# Substitutions at the interface between a nanobody and a DUF1918 domain-containing protein

The target is a DUF1918 domain-containing protein from Frankia, and the binder is a nanobody.

Target sequence: MRAHPGDTLVVHRHTTRQPDRLGEIFEVRSVAGDPPFAVRWSGTGHVSFVYPGPDAEIRHRDEEACGGAG

Starting nanobody: QVQLVESGGGLVQAGGSLRLSCAASGNLSRIHIVGWYRQTPGSQRELVATIIRRKYGDAGNTNYVDSVKGRFTISGDNAKNTVYLQMSSLKPEDTAVYYCNLDMPAPGGPYVLEYWGQGTQVTVSS

The two are predicted to dock like this:
Amino acid sequence: MRAHPGDTLVVHRHTTRQPDRLGEIFEVRSVAGDPPFAVRWSGTGHVSFVYPGPDAEIRHRDEEACGGAG
Amino acid sequence: QVQLVESGGGLVQAGGSLRLSCAASGNLSRIHIVGWYRQTPGSQRELVATIIRRKYGDAGNTNYVDSVKGRFTISGDNAKNTVYLQMSSLKPEDTAVYYCNLDMPAPGGPYVLEYWGQGTQVTVSS
């Protein structure tokens, strides 16, 4: 799973009582765009590094992201 | 193990300035996020500012909540493992307990280590 600054991290919840969690990715450690990502979570404003799990997806800000060489 | 020690809080009049310090002890990863958060009684802890710290390379991105842009500045001193929050043009609504947070990737593992300080009180009188 790869991302660039400006992308949105969307974490889907398995329970019907919890909506998707959204966060702005504002820093990516890897030049290739690999995890972990620095994320500012909407609602709380909390900032953390994130290794996305299987229930997460990336919504890219641009259609053709700069791809990693790997 | 990382420990964070905040200092520099206190009582100040509106329009005044304070500088908070967050000194980290222990082995820090080559990249880590240091942040200042604040909390008033009955409210959730909110982001104030973050800075990405890098052992090698350029200074990391800074980020601020809109209510403090132009008034607060976050900066770092790698030689001292210390991050500062320079607060200027202080307002009574800035009154809160300010917490330092450090977040870093664990070496070799796909998990994150997180540390919080004990907090320092900032009180801005009108």
């Amino acid at each position: 799973m790869r991302a660039h600054p400006g992308d949105t991290l969307v974490v889907h919840r398995h329970t019907t009582r919890q909506p998707d969690r959204l966060g702005e990715i504002f820093e990516v450690r890897s030049v290739a765009g690999d995890p972990p990502f620095a994320v500012r979570w909407s609602g709380t404003g909390h900032v953390s590094f994130v290794y996305p799990g299987p229930d997460a997806e990336i919504r890219h800000r641009d259609e053709e992201a700069c791809g990693g060489a790997g | 193990q990382v420990q964070l020690v905040e200092s520099g809080g206190g009582l100040v009049q509106a329009g005044g300035s304070l500088r908070l310090s967050c000194a980290a002890s222990g082995n820090l990863s080559r990249i880590h996020i240091v942040g200042w958060y604040r909390q008033t009684p009955g409210s959730q802890r909110e982001l104030v500012a973050t800075i990405i710290r890098r052992k090698y390379g350029d200074a990391g991105n800074t980020n601020y909540v809109d209510s403090v842009k132009g008034r607060f500045t976050i900066s770092g001193d790698n030689a001292k493992n210390t991050v500062y929050l320079q607060m200027s043009s202080l307002k009574p609504e800035d009154t809160a307990v300010y917490y330092c947070n450090l977040d870093m990737p664990a070496p070799g593992g796909p998990y994150v280590l997180e540390y919080w300080g004990q907090g320092t009180q900032v009180t801005v009188s009108s």

Every structure and outcome described here is computed by a structure prediction model, and none has been tested by experiment. Residues are numbered sequentially along each chain as shown, not by an antibody scheme.

## CDR3 and CDR2

Trial 1 makes one substitution in the binder, D103G, in CDR3. It leaves predicted binding about where it was, so the template remains the starting nanobody. The model cannot settle how either version sits on the target, so there are no dependable contacts for Asp103 or for Gly103. The substitution removes a negatively charged side chain and leaves none in its place, but the contacts give no way of saying what that does at the interface.

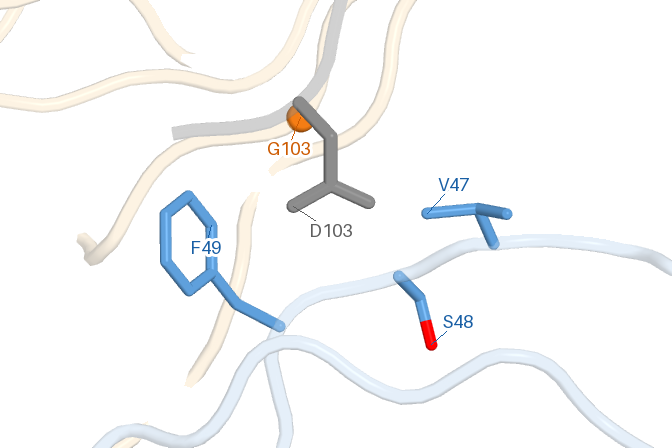
Close-up of D103G, with the old side chain in gray, the new one in orange and target residues Val47, Ser48 and Phe49 in blue. Throughout, dashed lines are the polar contacts of just the one model drawn; the text goes by what most predictions agree on, which may be fewer bonds.

Trial 2 combines R54G + D103W + G109T + Y111H, the first in CDR2 and the other three in CDR3. The combination is a poorer predicted binder than the template, which stays unchanged. Again neither version is placed with any certainty, so no contact can be said to have been gained or lost. The four substitutions differ widely in character: a positive charge is removed at 54, a large aromatic ring replaces an acid at 103, a side chain is added at 109, and a ring is exchanged for a smaller, more polar one at 111. Nothing here shows which of them matters.

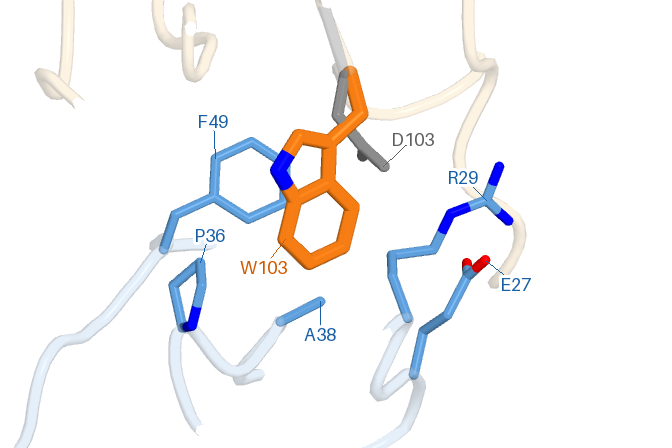
Close-up of D103W, with the old binder laid onto the new pose and target residues Glu27, Arg29, Pro36, Ala38 and Phe49 drawn.

## CDR1 and its neighbours

Trial 3 tests I31Y alone, in CDR1. This version is more likely to bind, by the model, and it becomes the template. The starting nanobody had no dependable placement, so Ile31 offers no contacts for comparison. Tyr31, by contrast, hydrogen-bonds to the target's Glu27 and lies against the target's Arg29 and Phe49. A plausible reason is that tyrosine brings both an aromatic ring and a polar hydroxyl to a place where the target presents both greasy and polar partners.

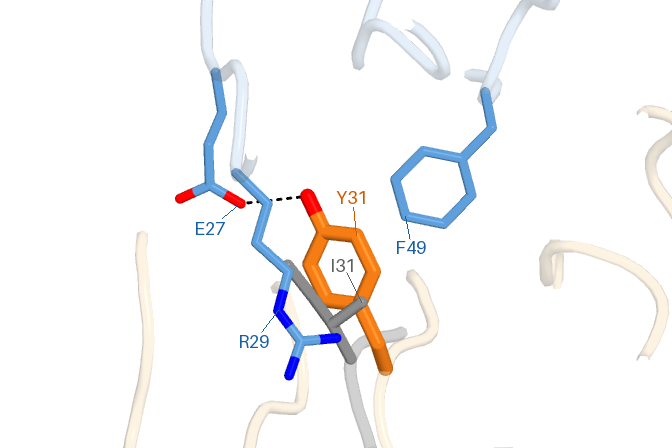
Close-up of I31Y, with target residues Glu27, Arg29 and Phe49 drawn.

Trial 4 applies I33L + M104E + G109P + V112K, one substitution in CDR1 and three in CDR3. Together they are expected to hurt binding badly, and the template is kept. In the template, Ile33 rests against the target's Val47, Ser48 and Phe49, and Val112 against Phe49 and Tyr51, while Met104 and Gly109 make only marginal contact with Phe49 and Tyr51 respectively. The variant has no reliable placement, so none of these contacts can be traced into it. V112K puts a charged side chain where a greasy one met two aromatic residues, which may be part of the trouble, but the four substitutions cannot be separated.

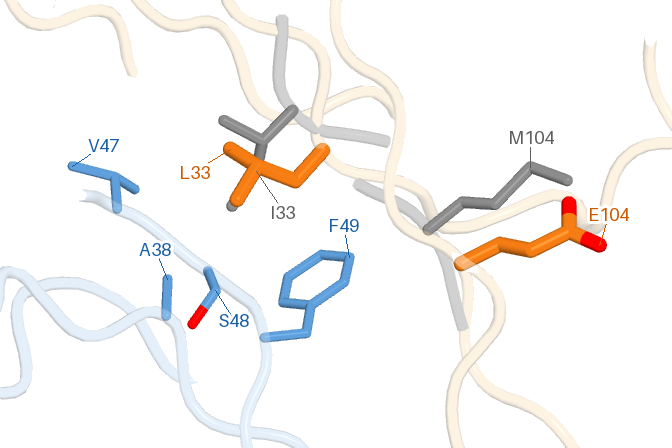
Close-up of I33L and M104E, with target residues Ala38, Val47, Ser48 and Phe49 drawn.

Trial 5 pairs I33V in CDR1 with I52L in CDR2. The pair is a far poorer predicted binder, so the template does not change. Ile33 touches Val47, Ser48 and Phe49 of the target, and Ile52 touches Phe26 and Glu27; with both replaced, the model no longer finds a dependable arrangement. Both substitutions keep the side chains hydrophobic, so a loss of greasy character cannot be the explanation. Small differences in size and branching may matter here, though the trial does not say at which position.

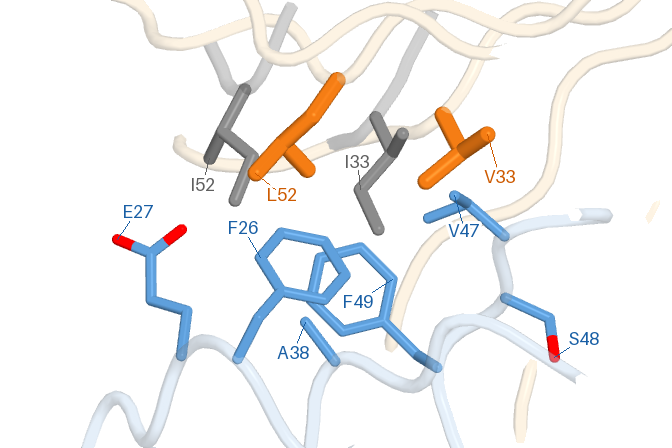
Close-up of I33V and I52L, with target residues Phe26, Glu27, Ala38, Val47, Ser48 and Phe49 drawn.

Trial 6 joins R30D in CDR1 to D103Q in CDR3. The result is a better predicted binder, and both substitutions are carried forward in the new template. Position 30 has no lasting contact with the target either as arginine or as aspartate. At 103, the aspartate side chain hydrogen-bonds to the backbone of Phe49 and rests against Ser48; the glutamine keeps both contacts and adds a hydrogen bond to the backbone of Val47. The longer, uncharged side chain may suit this stretch of exposed backbone better, although R30D came with it and could share the effect.

The rest of the interface shifts too. The backbone of Arg45 now hydrogen-bonds to His46, Ile52 reaches Phe49, and the Arg54 side chain hydrogen-bonds to the backbone of Val28. Against that, Tyr31 gives up its hydrogen bond to Glu27, and Ile33 loses Val47 and Ser48.

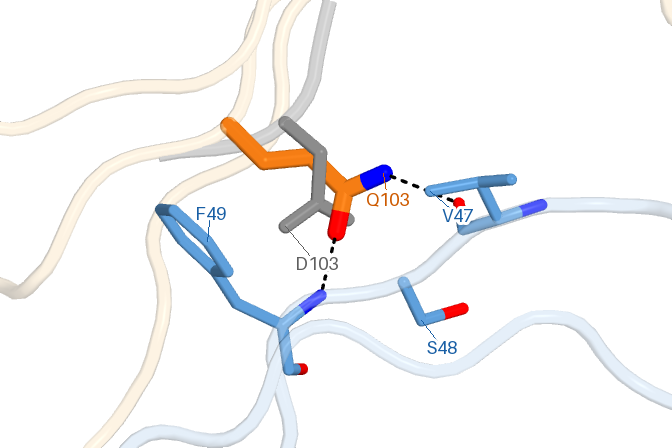
Close-up of D103Q, with target residues Val47, Ser48 and Phe49 drawn.

## The CDR2 face

Trial 7 tests R54Y in CDR2 with V112I in CDR3. The model expects this pair to hurt, and the template stands. Arg54 forms a salt bridge with the target's Glu27, and its side chain hydrogen-bonds to the backbone of Val28 and Arg29. Tyr54 keeps a hydrogen bond to Glu27 and lies against Arg29, but being neutral it cannot form the salt bridge, a likely cost. Ile112 touches the same Phe49 and Tyr51 as Val112 did. Elsewhere, Ile33 gains Val47 and Ile52 exchanges Phe49 for Phe26, while Asn61 loses its contact with Glu27.

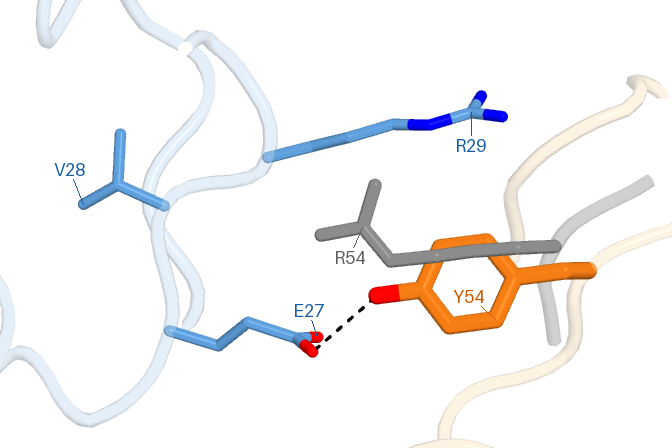
Close-up of R54Y, with target residues Glu27, Val28 and Arg29 drawn.

Trial 8 makes a single substitution in CDR2, T50Y. It is a poorer predicted binder, and Thr50 stays in the template. Looked at locally, this is surprising: Thr50 touches only Val47, whereas Tyr50 touches Val47 and Phe26 and hydrogen-bonds to Arg40. The losses lie around it. Ile52 leaves Phe49, Arg54 drops its hydrogen bond to the backbone of Val28, and Asn63 loses one to Arg40. Making room for the larger ring may disturb these neighbours, but the contacts alone do not show that the losses outweigh the gains.

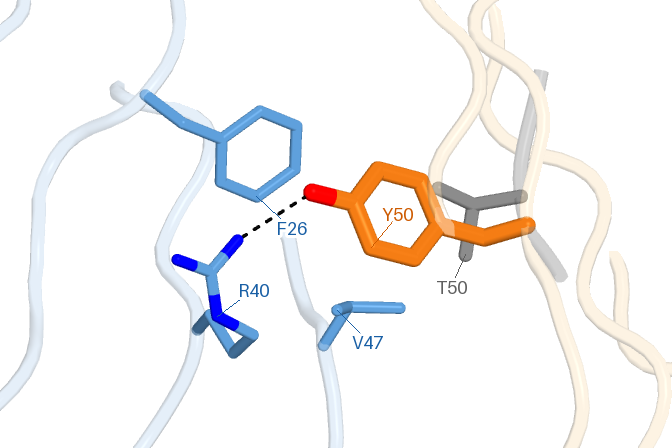
Close-up of T50Y, with target residues Phe26, Arg40 and Val47 drawn.

## CDR1 against the target strands

Trial 9 returns to CDR1 with I33L alone. By the model it is more likely to bind, and Leu33 enters the template. Ile33 rests only against Phe49 in this template; Leu33 rests against Val47, Ser48 and Phe49. The two side chains are alike in size and greasiness, so the difference in branching is the likeliest reason for the wider contact. The same substitution was part of the losing combination in trial 4, which shows how little that combination could say about position 33.

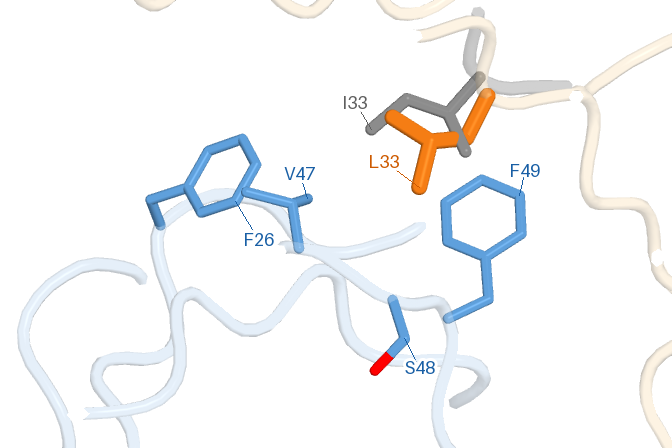
Close-up of I33L, with target residues Phe26, Val47, Ser48 and Phe49 drawn.

Trial 10 changes all three loops with Y31K + L33F + R54D + Y111V. Predicted binding falls sharply, and the template is retained. What is at stake is considerable: Tyr31 lies against Arg29, Pro36 and Phe49, Leu33 against Val47, Ser48 and Phe49, and Arg54 bridges to Glu27 while hydrogen-bonding to the backbone of Val28 and Arg29. Tyr111 only grazes Tyr51. The variant cannot be placed reliably, so its own contacts are unknown. R54D would set a negative charge near the negative Glu27, a probable source of repulsion, but three other substitutions accompany it.

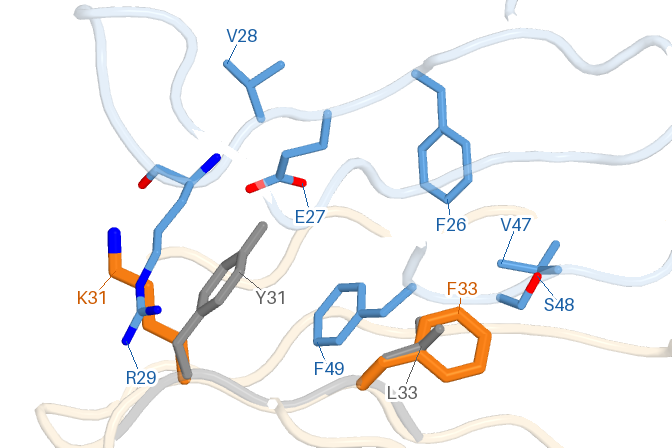
Close-up of Y31K and L33F, with the variant laid onto the earlier design's pose and target residues Phe26, Glu27, Val28, Arg29, Val47, Ser48 and Phe49 drawn.

Trial 11 places two tyrosines, I52Y in CDR2 and P110Y in CDR3. The pair is a much poorer predicted binder, and neither is kept. Yet most contacts survive. Ile52 touches Glu27 and Phe49, and Tyr52 touches both and Ala38 as well; Pro110 and Tyr110 each rest against Tyr51. The one listed loss is a hydrogen bond from the Arg54 side chain to the backbone of Arg29. Tyrosine's bulk may fit poorly at one of these positions, but the contacts do not account for so large a drop.

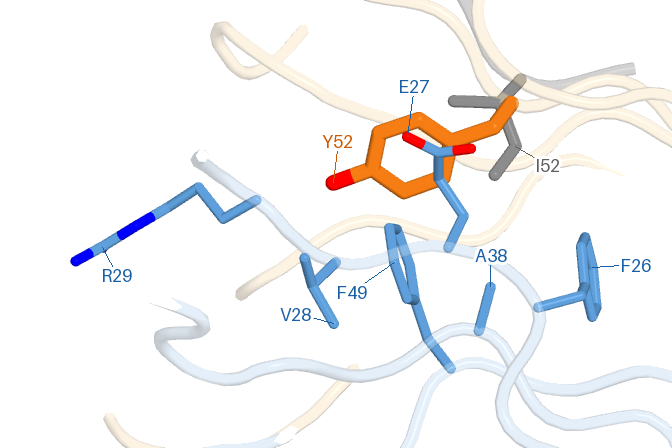
Close-up of I52Y, with target residues Phe26, Glu27, Val28, Arg29, Ala38 and Phe49 drawn.

Trial 12 isolates position 31 with Y31S. It is expected to hurt binding severely, so Tyr31 remains. The tyrosine's contacts with Arg29, Pro36 and Phe49 shrink to a marginal touch on Arg29 and Phe49, most simply because serine is small and has no ring. Neighbouring contacts go as well: Arg54 loses its hydrogen bonds to the backbone of Val28 and Arg29, and Pro105 loses Pro36. Asp30 gains a salt bridge with Arg29, which evidently does not make up the difference in the model.

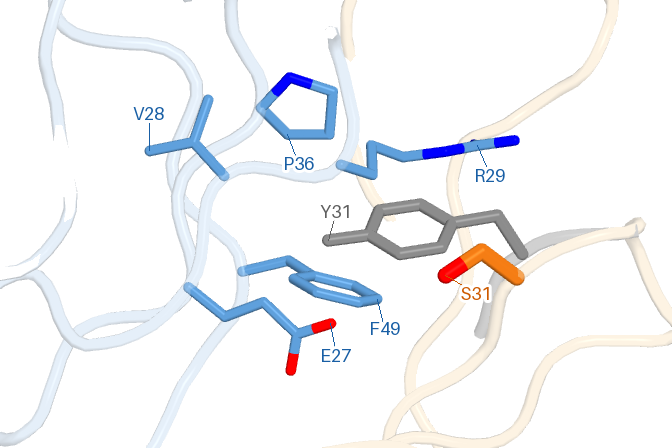
Close-up of Y31S, with target residues Glu27, Val28, Arg29, Pro36 and Phe49 drawn.

Trial 13 combines Y31F in CDR1 with P105E + G109P + Y111L in CDR3. The combination is far less likely to bind, by the model, and the template holds. Here the nanobody is predicted to sit on a different part of the target. In the template, Tyr31 meets Arg29, Pro36 and Phe49, Pro105 meets Pro36 and Phe49, and Gly109 and Tyr111 only brush Tyr51. In the new pose, Phe31 lies against Val10, Leu22 and Arg59. Glu105 forms a salt bridge with Arg59, hydrogen-bonds to Thr8 and also touches Arg61. Leu111 rests against Gly6, Glu24 and Arg61, with a hydrogen bond from its backbone to Arg61, and Pro109 has no lasting contact. The new negative charge at 105 may favour this arginine-bearing surface, but the shift cannot be pinned on one substitution.

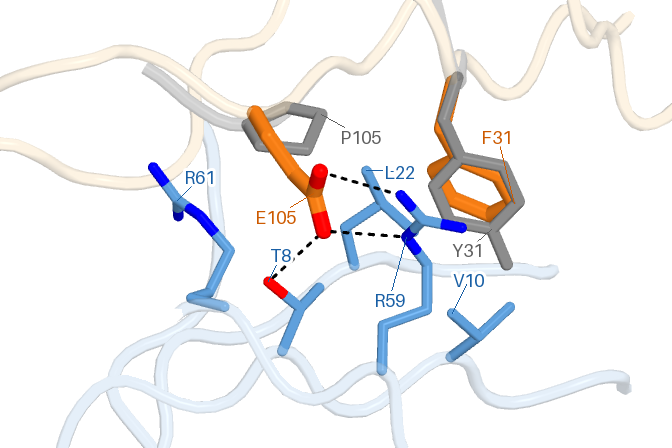
Close-up of P105E and Y31F, with the old binder laid onto the new pose and target residues Thr8, Val10, Leu22, Arg59 and Arg61 drawn.

## Three loops together

Trial 14 alters all three loops with H32I + T50Y + P110H + V112I. This is a better predicted binder, and all four substitutions pass into the template. Three of the positions keep their partners: residue 32 still only skims Phe49, residue 110 still rests against Tyr51, and residue 112 still touches Phe49 and Tyr51. The local change is at 50, where Tyr50 adds Phe26 and a hydrogen bond to Arg40 to the existing contact with Val47. Tyr31 regains its hydrogen bond to Glu27 but leaves Pro36, and Ile52 gains Phe26. Arg54 loses its hydrogen bond to the backbone of Val28, and Asn63 loses the one to Arg40. The larger ring at 50 may contribute in this company, but T50Y alone counted against an earlier template, so the gain belongs to the set.

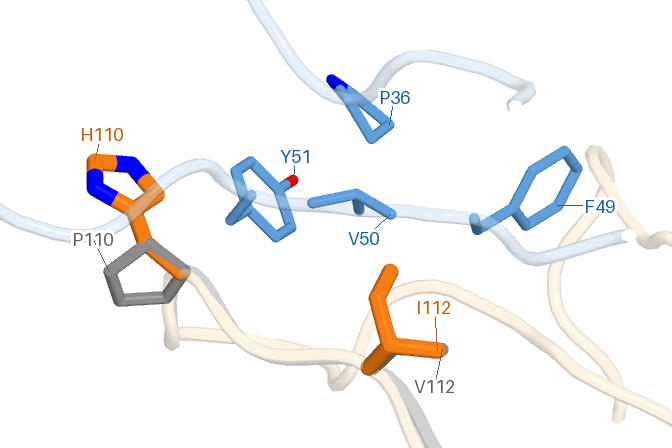
Close-up of V112I and P110H, with target residues Pro36, Phe49, Val50 and Tyr51 drawn.

Trial 15 tests Y31T + L33K in CDR1, Y50H in CDR2 and Y111D in CDR3. Binding is predicted to suffer greatly, and the template is unchanged. Before the substitutions, Tyr31 hydrogen-bonds to Glu27 and lies against Arg29 and Phe49, Leu33 covers Val47, Ser48 and Phe49, Tyr50 meets Phe26, Val47 and Arg40, and Tyr111 lightly touches Tyr51. Afterwards no dependable placement remains. L33K would bring a positive charge to a largely hydrophobic patch, a likely penalty, though not one this trial can isolate.

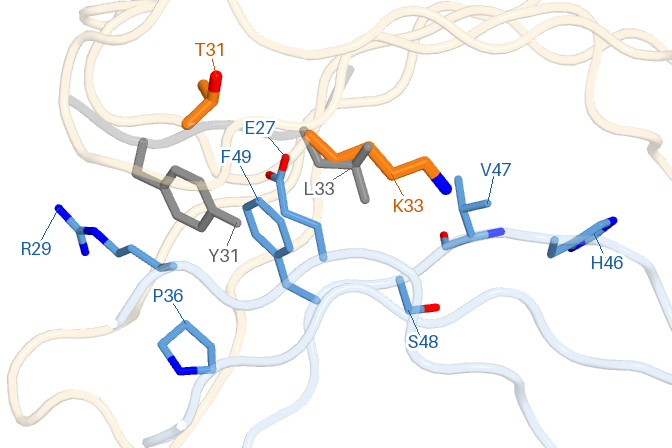
Close-up of Y31T and L33K, with the variant laid onto the earlier design's pose and target residues Glu27, Arg29, Pro36, His46, Val47, Ser48 and Phe49 drawn.

Trial 16 is a smaller combination, L33Q in CDR1 with Y111D in CDR3. It too is a far poorer predicted binder, and the template stays. Leu33 contacts Val47, Ser48 and Phe49, and Tyr111 makes slight contact with Tyr51; the variant has no trustworthy pose in which to look for replacements. Glutamine is polar where leucine met Val47 and Phe49, which may explain part of the fall, with Y111D an open alternative.

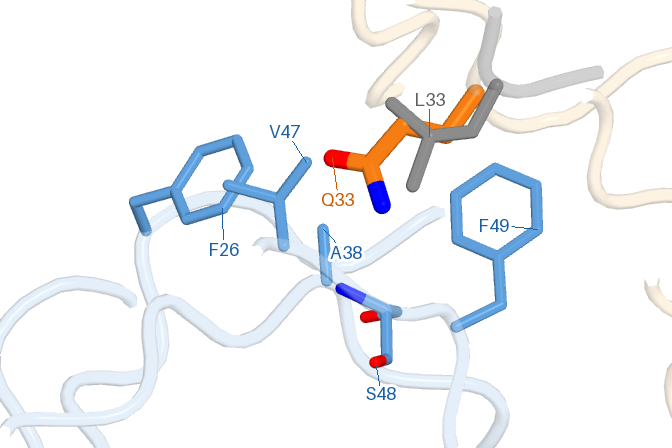
Close-up of L33Q, with the variant laid onto the earlier design's pose and target residues Phe26, Ala38, Val47, Ser48 and Phe49 drawn.

Trial 17 changes CDR2 alone, with I52P. The model expects a large loss, and Ile52 is retained. Ile52 touches Phe26, Glu27 and Phe49; Pro52 keeps the first two and loses Phe49, and Tyr31 loses its hydrogen bond to Glu27. There are gains as well: Arg54 hydrogen-bonds to the backbone of Val28, and Pro105 and Ile112 both reach Pro36. Proline's rigid ring may prevent the fit that isoleucine achieves, but the contacts explain only part of so large a drop.

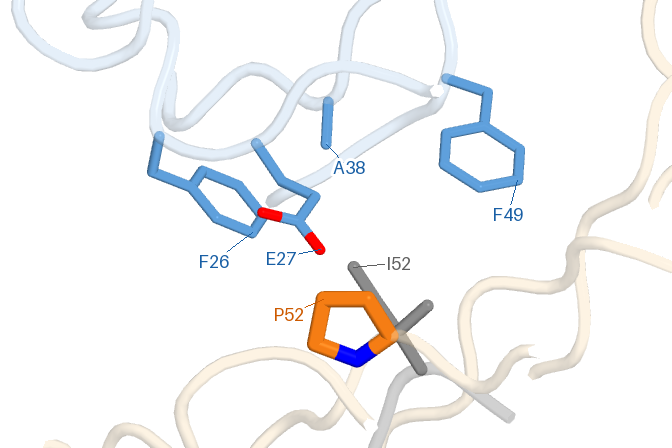
Close-up of I52P, with target residues Phe26, Glu27, Ala38 and Phe49 drawn.

Trial 18 tests Y31W alone in CDR1. It is much less likely to bind, by the model, and the template keeps Tyr31. The tyrosine's hydrogen bond to Glu27 and its contacts with Arg29 and Phe49 all disappear, and Trp31 finds no lasting partner on the target. Leu33 also loses Ser48, and Pro105 loses Phe49. Ile32 gains Phe49, and the backbone of Arg53 hydrogen-bonds to Arg29. Tryptophan is aromatic too, so a ring alone is evidently not enough; its greater size may keep it out of the place tyrosine occupies.

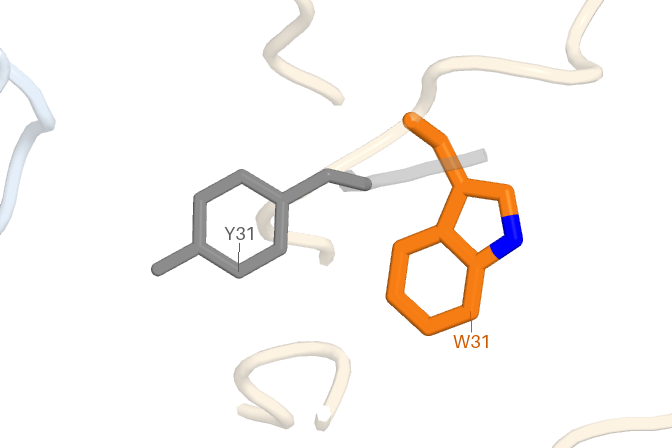
Close-up of Y31W, with the old binder laid onto the new pose and no target residue close enough to be drawn.

The best design overall is therefore the template set in trial 14. It carries R30D, I31Y, H32I, I33L, T50Y, D103Q, P110H and V112I, and is a far better predicted binder than the starting nanobody, now with a confidently modelled interface.

Final design: QVQLVESGGGLVQAGGSLRLSCAASGNLSDYILVGWYRQTPGSQRELVAYIIRRKYGDAGNTNYVDSVKGRFTISGDNAKNTVYLQMSSLKPEDTAVYYCNLQMPAPGGHYILEYWGQGTQVTVSS

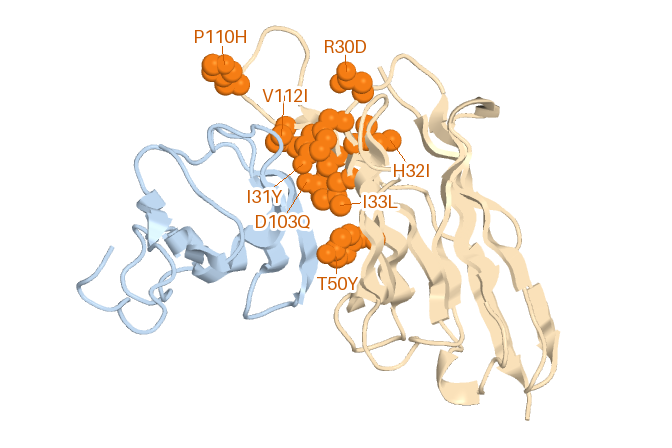
The whole final complex, with the target in pale blue, the binder in pale orange and the side chains that differ from the start as orange spheres.

## What this target wants from a binder

The predictions favor a binder that covers the target's Phe26, Val47 and Phe49 with fitted hydrophobic side chains and answers the charges of Glu27 and Arg29 at the edge.

Position 31 gives the clearest lesson. Tyrosine helps on its own, while serine and tryptophan, each tested alone, cost a great deal. The site seems to want a ring of tyrosine's size with a polar group. Position 33 wants an aliphatic side chain, with leucine preferred to isoleucine in the one direct comparison; valine, phenylalanine, lysine and glutamine appear only in losing combinations. At 52, isoleucine is best kept: proline fails alone, and leucine and tyrosine fail in company.

Arg54 pairs with Glu27, and every combination that replaces it fares worse, so a positive charge there is a sensible choice, if not a proven one. Asp30 faces Arg29 in a salt bridge in the final model, and Gln103 holds the backbone of Val47 and Phe49, but these two arrived together and share their credit. Tyrosine at 50 is conditional: poorer alone, acceptable within a later set.

Near Tyr51, position 112 suits valine or isoleucine, while the effect of histidine at 110 remains unisolated. The predictions advise against placing charge in the hydrophobic centre, and suggest caution in replacing Pro105, Gly109 or Tyr111, whose changes occur only in combinations that do worse.